The starting design is an antibody Fv directed at an IS3 family transposase from Enterobacterales. Loops from both of its chains sit against a mostly helical surface of the target.

Target sequence: MSGKRYSEEFKEDAVRQVIADKLSVPATAAKLGITTHSLYSWIKKAGKGSSSSKPDAEISQLKKALERITDERDALKKAEAYFIARSE

Starting design: VH: QVQLQQSGPRLVRPSQTLSLTCAISGDSITSTSSTWSWIRQSPSRGLEWLGRTFYYERFHNDYAVSVKSRITVNPDTSRNQFTLQLNSVTPEDTALYYCAREWWREYSEVFDYWGQGTLVTVSS VL: QSALTQPASVSGSPGQSITISCTGTSSNIGLDDYVSWYQQHPDKAPKVLLYDVNKRPSGVSSRFSGSKSGNTASLTISGLQAEDQADYHCSSLDSSGYPVFGGGTKLTVL

This is the structural model for those sequences.
Amino acid sequence: MSGKRYSEEFKEDAVRQVIADKLSVPATAAKLGITTHSLYSWIKKAGKGSSSSKPDAEISQLKKALERITDERDALKKAEAYFIARSE
Amino acid sequence: QVQLQQSGPRLVRPSQTLSLTCAISGDSITSTSSTWSWIRQSPSRGLEWLGRTFYYERFHNDYAVSVKSRITVNPDTSRNQFTLQLNSVTPEDTALYYCAREWWREYSEVFDYWGQGTLVTVSS
Amino acid sequence: QSALTQPASVSGSPGQSITISCTGTSSNIGLDDYVSWYQQHPDKAPKVLLYDVNKRPSGVSSRFSGSKSGNTASLTISGLQAEDQADYHCSSLDSSGYPVFGGGTKLTVL
């Protein structure tokens, strides 16, 4: 239910499941019994940083890892699209 | 290397059911990291998200409000595919239909793989 | 009829900069910073160009940039090239967390 308050630890764990466990946002929301809207909001807030603690540092490291993995996947997709476009 | 291959009829009569199939290779319909959507495109409305199916312990569906009363998205694990069914079609449903995979990257979900598109005409 | 409003067409000459707007509401674009842009060449499926308002996937030229203010997102293409001639679609999330799209913009390079 939107507007329900959750602990910061719960939110950080939810974000971690998307980023680290590679569970999709809809699947994570279904698993945790929360709305996809709430989860998208928490993911966005985590990307902007927050006021302190180990969870914030962990999220920052996961953000960098996500960016690297995304870049690698995009490079692979680009190579694949180039190859497919050629008449082989 | 994910590929989405669409099939299904390109002409449907008004009041009948539009049915399209999207076969997946390079990924699994039961992947908990992926969400599987249908999107259509028309000159008057542009791109329009219709609905999705995704797996966690069981299949779940989300549907756009505009079509919720008429749409069903059916996963098929044995064939690794998912099907769009849109009931009671009218000429307003004439559009280019795509299936697509939703995948998140750095705080956003994007449609990173798309089927080839199927132009469906609804006409007498 | 589309959830997000884009101009139907824009045009520019090679080397110029152009901007395509995408206006929604406080329930979508104004809600969170979930804005994506897709480029679509004729007879091809859309391809992600930008996400998270201004992030470029690997392989997308730095000539493409994005911004957002209030309920309006913008795609800017600098150093316009002939290959940029395509349809451009903006996307966001609505208050249910579901994708919504703009009506699309046809870019013509003169």

Numbering is sequential along each chain and follows no antibody scheme. Heavy-chain CDR-H1 and CDR-H2 cover the target from K22 to K31, while CDR-H3 reaches target V18, I19, Y40 and, farther along, R73. The light chain meets target H37 and Y40 and pairs aspartates with target K44 and K48. All structures and binding effects here are model predictions, and experiments might show otherwise.

## Design 1

Problem: Do heavy-chain E106D and light-chain Y98L reduce affinity for the target?

Solution: Yes, they reduce predicted affinity. Heavy-chain E106 in CDR-H3 only grazes target L66, and light-chain Y98 in CDR-L3 has no stable contact. The variant cannot be placed reliably, and these sparse contacts do not explain the loss.

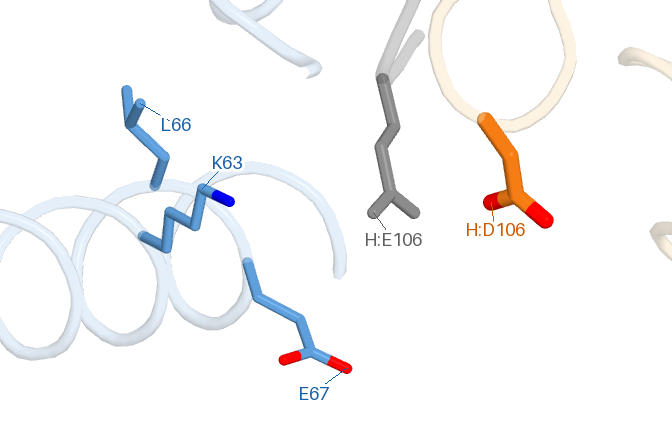
Heavy-chain E106D, with the old side chain in gray, the new one in orange and target K63, L66 and E67 in blue. Each close-up shows one of several predicted models, with close polar atoms joined by dashes; the discussion ignores those that don't recur across predictions.

## Design 2

Problem: Are heavy-chain R105L and light-chain S96N tolerated without loss of affinity?

Solution: Yes, and predicted affinity even improves. Heavy-chain R105 in CDR-H3 forms a salt bridge with target D74 but lies near the like charge of target R73. Leucine makes no lasting contact, so relief of repulsion may outweigh the lost bridge. Light-chain N96 keeps the backbone hydrogen bond to target T36 and may also contribute. Both substitutions are carried forward.

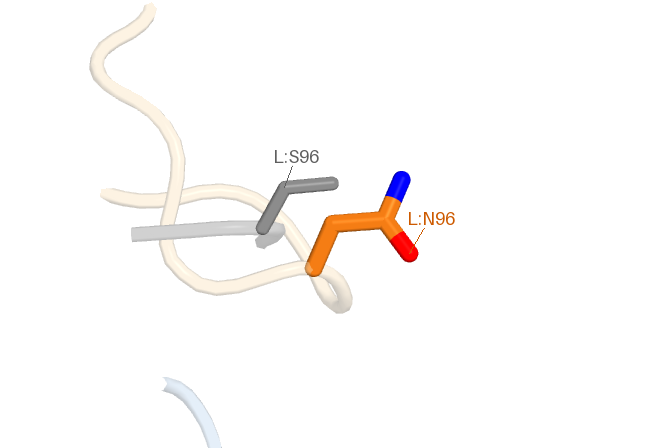
Light-chain S96N, with no target residue near enough to be drawn.

## Design 3

Problem: Should heavy-chain T32D with Y107F be considered a gain-of-binding variant?

Solution: No, it is predicted to bind far more weakly than design 2. Heavy-chain position 32 in CDR-H1 still touches target L23 and bonds backbone to backbone with target S24. Heavy-chain F107 keeps target I19 and adds I43. The contacts show no obvious cause, though placing a charge against a leucine may be costly.

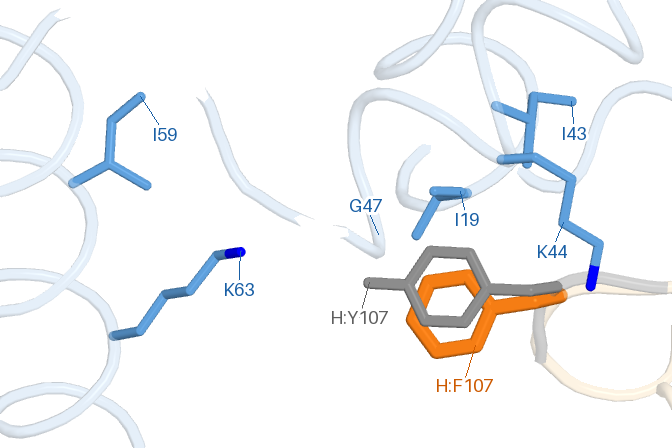
Heavy-chain Y107F among target residues including I19, I43, K44 and G47.

## Design 4

Problem: How do heavy-chain R52Y and W104L change affinity for the target?

Solution: They probably lower it, by a wide predicted margin. Heavy-chain position 52 in CDR-H2 rests on target P26 either way. Heavy-chain W104 spans target V18, I19, V25, Y40 and I43, whereas leucine here reaches only V18, and the binder shifts. Either substitution could drive that shift and the loss of hydrophobic contact.

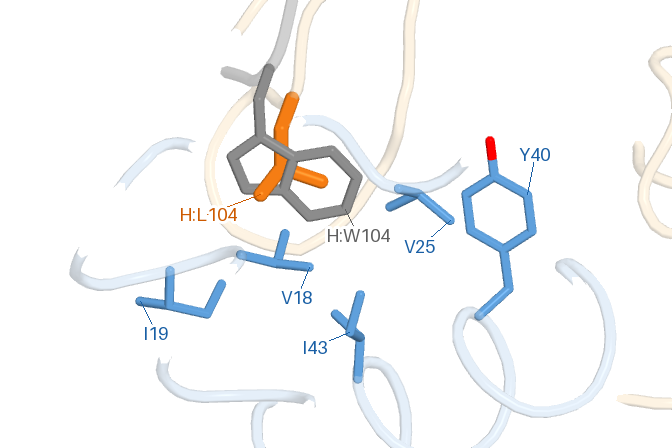
Heavy-chain W104L beside target V18, I19, V25, Y40 and I43.

## Design 5

Problem: Do heavy-chain S33T and E106L, with light-chain Y34L, reduce affinity?

Solution: Yes, predicted affinity falls sharply, and no dependable binding position emerges. Beforehand, heavy-chain S33 hydrogen-bonds to the backbone of target K22, and heavy-chain E106 brushes target I19. Light-chain Y34 lies against target Y40 and K44 and bonds to the Y40 backbone. Leucine lacks both its ring and its hydroxyl, one plausible cause among the three changes.

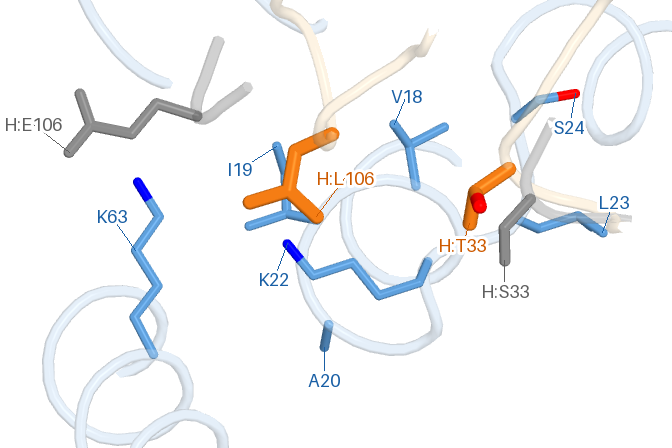
Heavy-chain E106L and S33T, overlaid on the earlier pose near target I19, K22 and S24.

## Design 6

Problem: Are heavy-chain E102L and W104L, with light-chain P99D, tolerated without loss of affinity?

Solution: Yes, and computed affinity rises above that of design 2. Heavy-chain E102 has no stable contact, while leucine there lightly touches target Y40. Heavy-chain L104 keeps target V18 and I19 from tryptophan's broader footprint, and heavy-chain E109 gains packing against target Y40. Light-chain position 99 stays without a steady contact.

Removing a charge near the hydrophobic patch may help CDR-H3 settle, but no substitution is isolated. Since heavy-chain W104L also appears in design 4, the accompanying changes seem to matter. All three are carried forward into the best design so far.

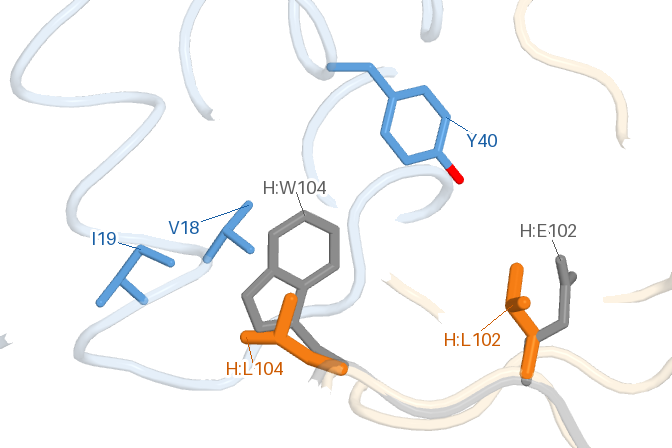
Heavy-chain W104L and E102L near target V18, I19 and Y40, with the old binder overlaid on the new pose.

## Design 7

Problem: Should heavy-chain H60Y with light-chain G97L be considered a gain-of-binding variant?

Solution: No, modelled binding is much weaker than in design 6, and the placement is uncertain. Heavy-chain H60 rests on target A30, and light-chain G97 skims target T36, H37 and Y40. Both replacements are larger and may crowd the interface, particularly where glycine allows a close approach.

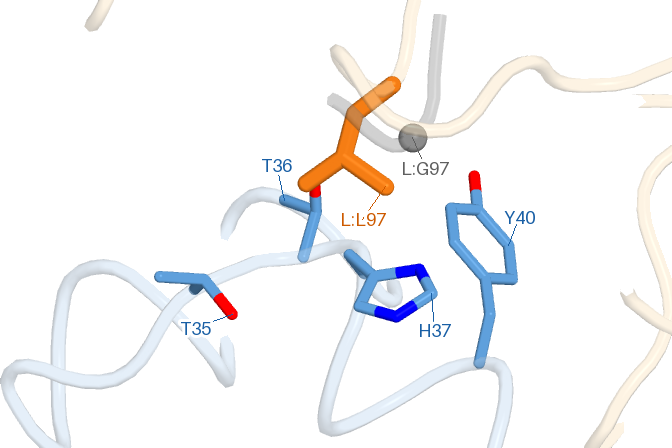
Light-chain G97L, overlaid on the earlier pose near target T36, H37 and Y40.

## Design 8

Problem: How do heavy-chain Y56H and light-chain S58V change affinity?

Solution: They are expected to lower it greatly, with no reliable complex to inspect. Heavy-chain Y56 in CDR-H2 covers target L23, A27 and K31, a surface that the smaller, more polar histidine may fit poorly. Light-chain S58 has no steady contact, although valine there could act indirectly.

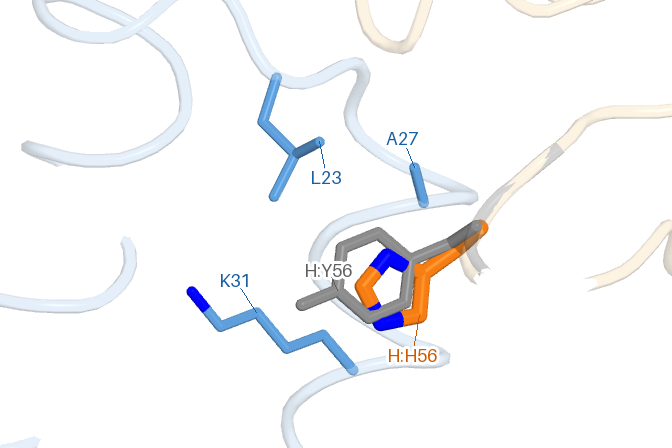
Heavy-chain Y56H, overlaid on the earlier pose beside target L23, A27 and K31.

## Design 9

Problem: Does heavy-chain S33Q, with light-chain S58K and L93W, reduce affinity?

Solution: Yes, predicted affinity drops steeply, and the binder's position is unresolved. Glutamine may be too long to reproduce the bond from heavy-chain S33 to the target K22 backbone. Tryptophan may overfill the space where light-chain L93 meets target Y40. Light-chain S58 has no regular contact to lose.

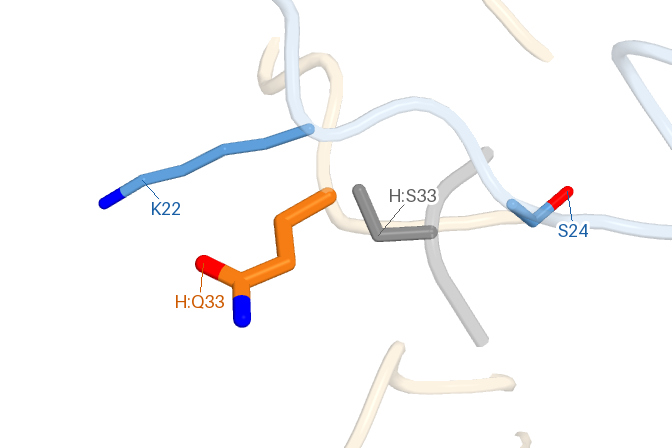
Heavy-chain S33Q beside target K22 and S24.

## Design 10

Problem: Are heavy-chain L104M and E109M, with light-chain L93W, tolerated without loss of affinity?

Solution: No, much of the predicted affinity is lost, and no trustworthy pose results. Heavy-chain E109 hydrogen-bonds to target Y40 and the V25 backbone, a role methionine's side chain cannot fill. The leucines at heavy-chain 104, on target V18 and I19, and light-chain 93, on target Y40, are also replaced, so disturbed packing may share the blame.

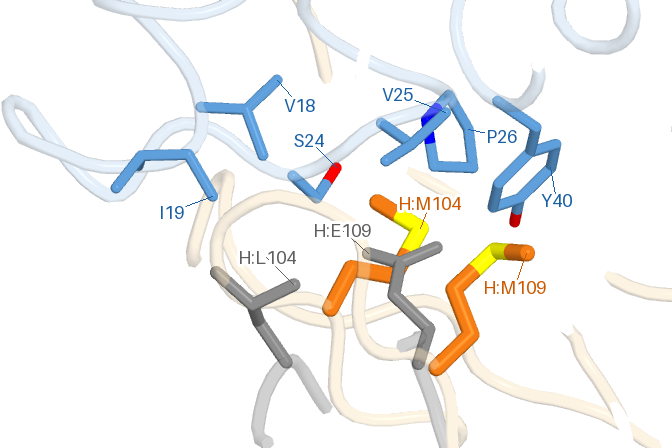
Heavy-chain L104M and E109M, overlaid on the earlier pose near target V18, I19, V25 and Y40.

## Design 11

Problem: Should heavy-chain S34Y, with light-chain L31I and L93F, be considered a gain-of-binding variant?

Solution: No, it suffers a large computed loss of binding and cannot be positioned with confidence. Heavy-chain S34 just reaches target S24, while light-chain L31 and L93 lie against target H37 and Y40, respectively. The two new rings may lack room, and isoleucine branches differently from leucine. Every design with an aromatic at light-chain 93 fares badly, though always alongside other substitutions.

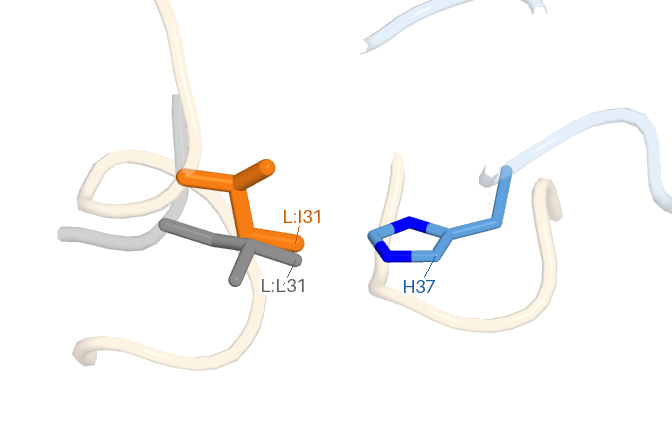
Light-chain L31I, overlaid on the earlier pose beside target H37.

## Design 12

Problem: How do light-chain Y34W and D52Y change affinity?

Solution: They probably lower it, according to the prediction. Light-chain W34 keeps target Y40 and K44 and adds I43, but loses the hydrogen bond to the Y40 backbone. In CDR-L2, light-chain Y52 trades a salt bridge with target K44 for glancing contact with K44 and K48. Light-chain D33 also loses its backbone bond to target K44, while light-chain D32 gains packing there. Extra packing seems a poor exchange for these polar links.

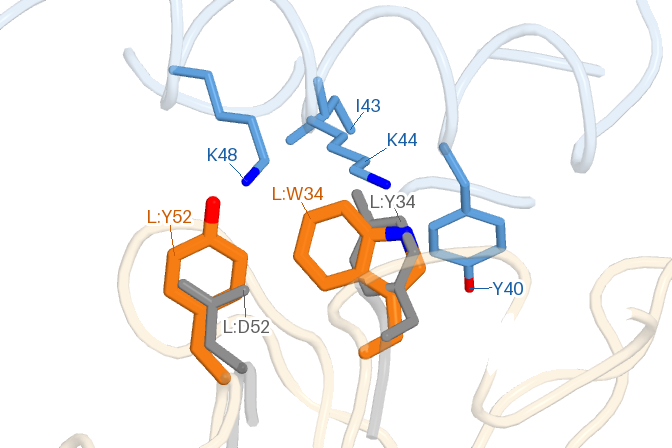
Light-chain Y34W and D52Y beside target Y40, I43, K44 and K48.

## Design 13

Problem: Do heavy-chain F54Y and Y107F, with light-chain Y34F, reduce affinity?

Solution: Yes, they reduce modelled affinity. Heavy-chain Y54 keeps target P26 and A27 but loses A30, and nearby heavy-chain Y56 loses target A27. Light-chain F34 retains its packing but has no hydroxyl for the target Y40 backbone. Heavy-chain F107 preserves contact with target I19, I43 and G47, so the other two substitutions are likelier causes.

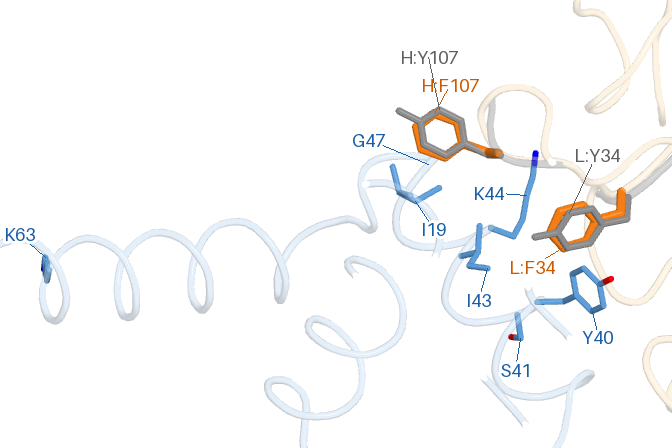
Heavy-chain Y107F and light-chain Y34F near target I19, Y40, I43, K44 and G47.

## Design 14

Problem: Are light-chain L31Y, D32T and D99E tolerated without loss of affinity?

Solution: No, the predicted loss is large, and the arrangement of the complex is unclear. Beforehand, light-chain L31 rests on target H37, light-chain D32 grazes target H37 and S41, and light-chain D99 has no stable contact. More bulk and less negative charge in CDR-L1 may suit this lysine-bearing helix poorly.

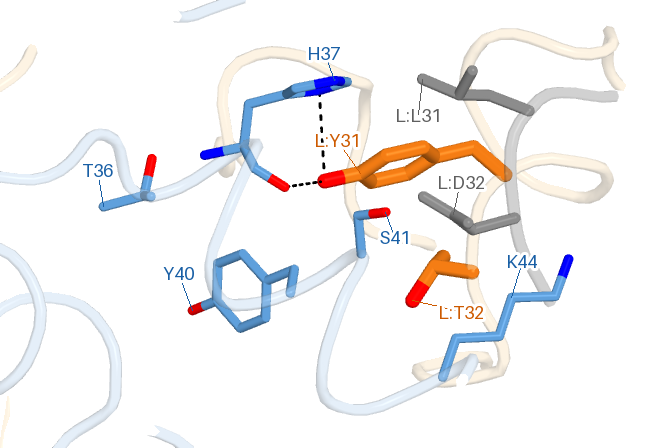
Light-chain L31Y and D32T, overlaid on the earlier pose near target H37, S41 and K44.

## Design 15

Problem: Should heavy-chain Y107L and S108R, with light-chain L31N, be considered a gain-of-binding combination?

Solution: No, expected binding is far weaker. Heavy-chain L107 keeps target I19 but loses I43 and G47. Heavy-chain R108, like serine, only brushes target K44, but brings a possibly repulsive charge. Light-chain N31 gives up target H37 for a backbone bond to target K44, where light-chain D33 loses its own and light-chain D32 gains packing. Reduced hydrophobic coverage may contribute to the decline.

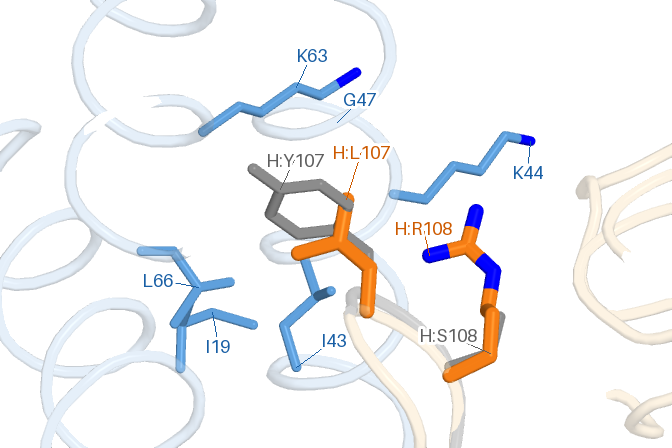
Heavy-chain Y107L and S108R near target I19, I43, K44 and G47.

## Design 16

Problem: How do heavy-chain T35A and F54I, with light-chain D94Q, change affinity?

Solution: They are predicted to lower it severely, leaving no convincing placement. Heavy-chain T35 and F54 both meet target P26, and the ring also covers target A27 and A30. Smaller side chains may leave this nonpolar patch poorly covered. Light-chain D94 only skims target H37, but a role for it cannot be excluded.

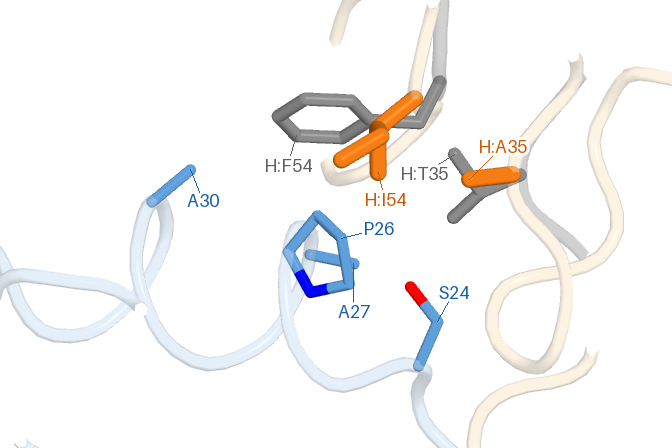
Heavy-chain F54I and T35A, overlaid on the earlier pose near target P26, A27 and A30.

## What the target asks of a binder

Design 6 is the best overall, with predicted binding far better than the start and a moderately confident interface. It carries heavy-chain E102L, W104L and R105L, and light-chain S96N and P99D.

Final design: VH: QVQLQQSGPRLVRPSQTLSLTCAISGDSITSTSSTWSWIRQSPSRGLEWLGRTFYYERFHNDYAVSVKSRITVNPDTSRNQFTLQLNSVTPEDTALYYCARLWLLEYSEVFDYWGQGTLVTVSS VL: QSALTQPASVSGSPGQSITISCTGTSSNIGLDDYVSWYQQHPDKAPKVLLYDVNKRPSGVSSRFSGSKSGNTASLTISGLQAEDQADYHCSSLDSNGYDVFGGGTKLTVL

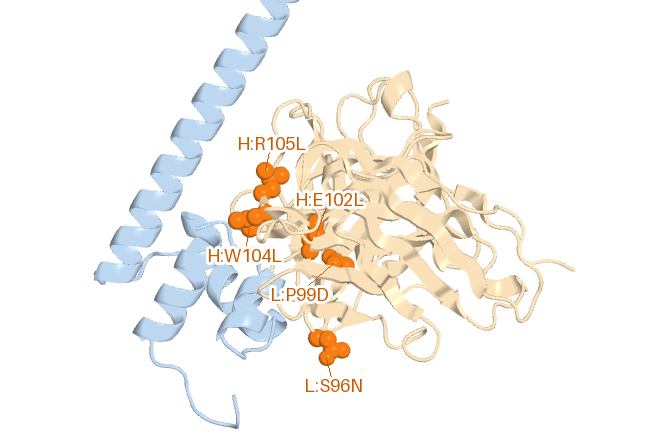
The final complex, with the target in pale blue, the binder in pale orange and side chains that differ from the start as orange spheres.

Because substitutions come in groups, preferences at single positions are inferences. Along target K22 to K31, the predictions favor small, neutral polar residues at heavy-chain 32 to 35, with heavy-chain F54 and Y56 supplying aromatic packing, flanked by R52 and H60. In CDR-H3 they favor leucines at heavy-chain 102, 104 and 105, a ring at 107 over target I19, I43 and G47, and glutamate at 109 to hydrogen-bond with target V25 and Y40.

On the other side of the interface, they favor leucines at light-chain 31 and 93 against target H37 and Y40, light-chain Y34 with its hydroxyl, and light-chain D33 and D52 opposite target K48 and K44. They disfavor added bulk at heavy-chain 33 and 34 or light-chain 93 and 97, positive charge beside the target's basic residues, and trading hydrogen bonds or salt bridges for packing alone.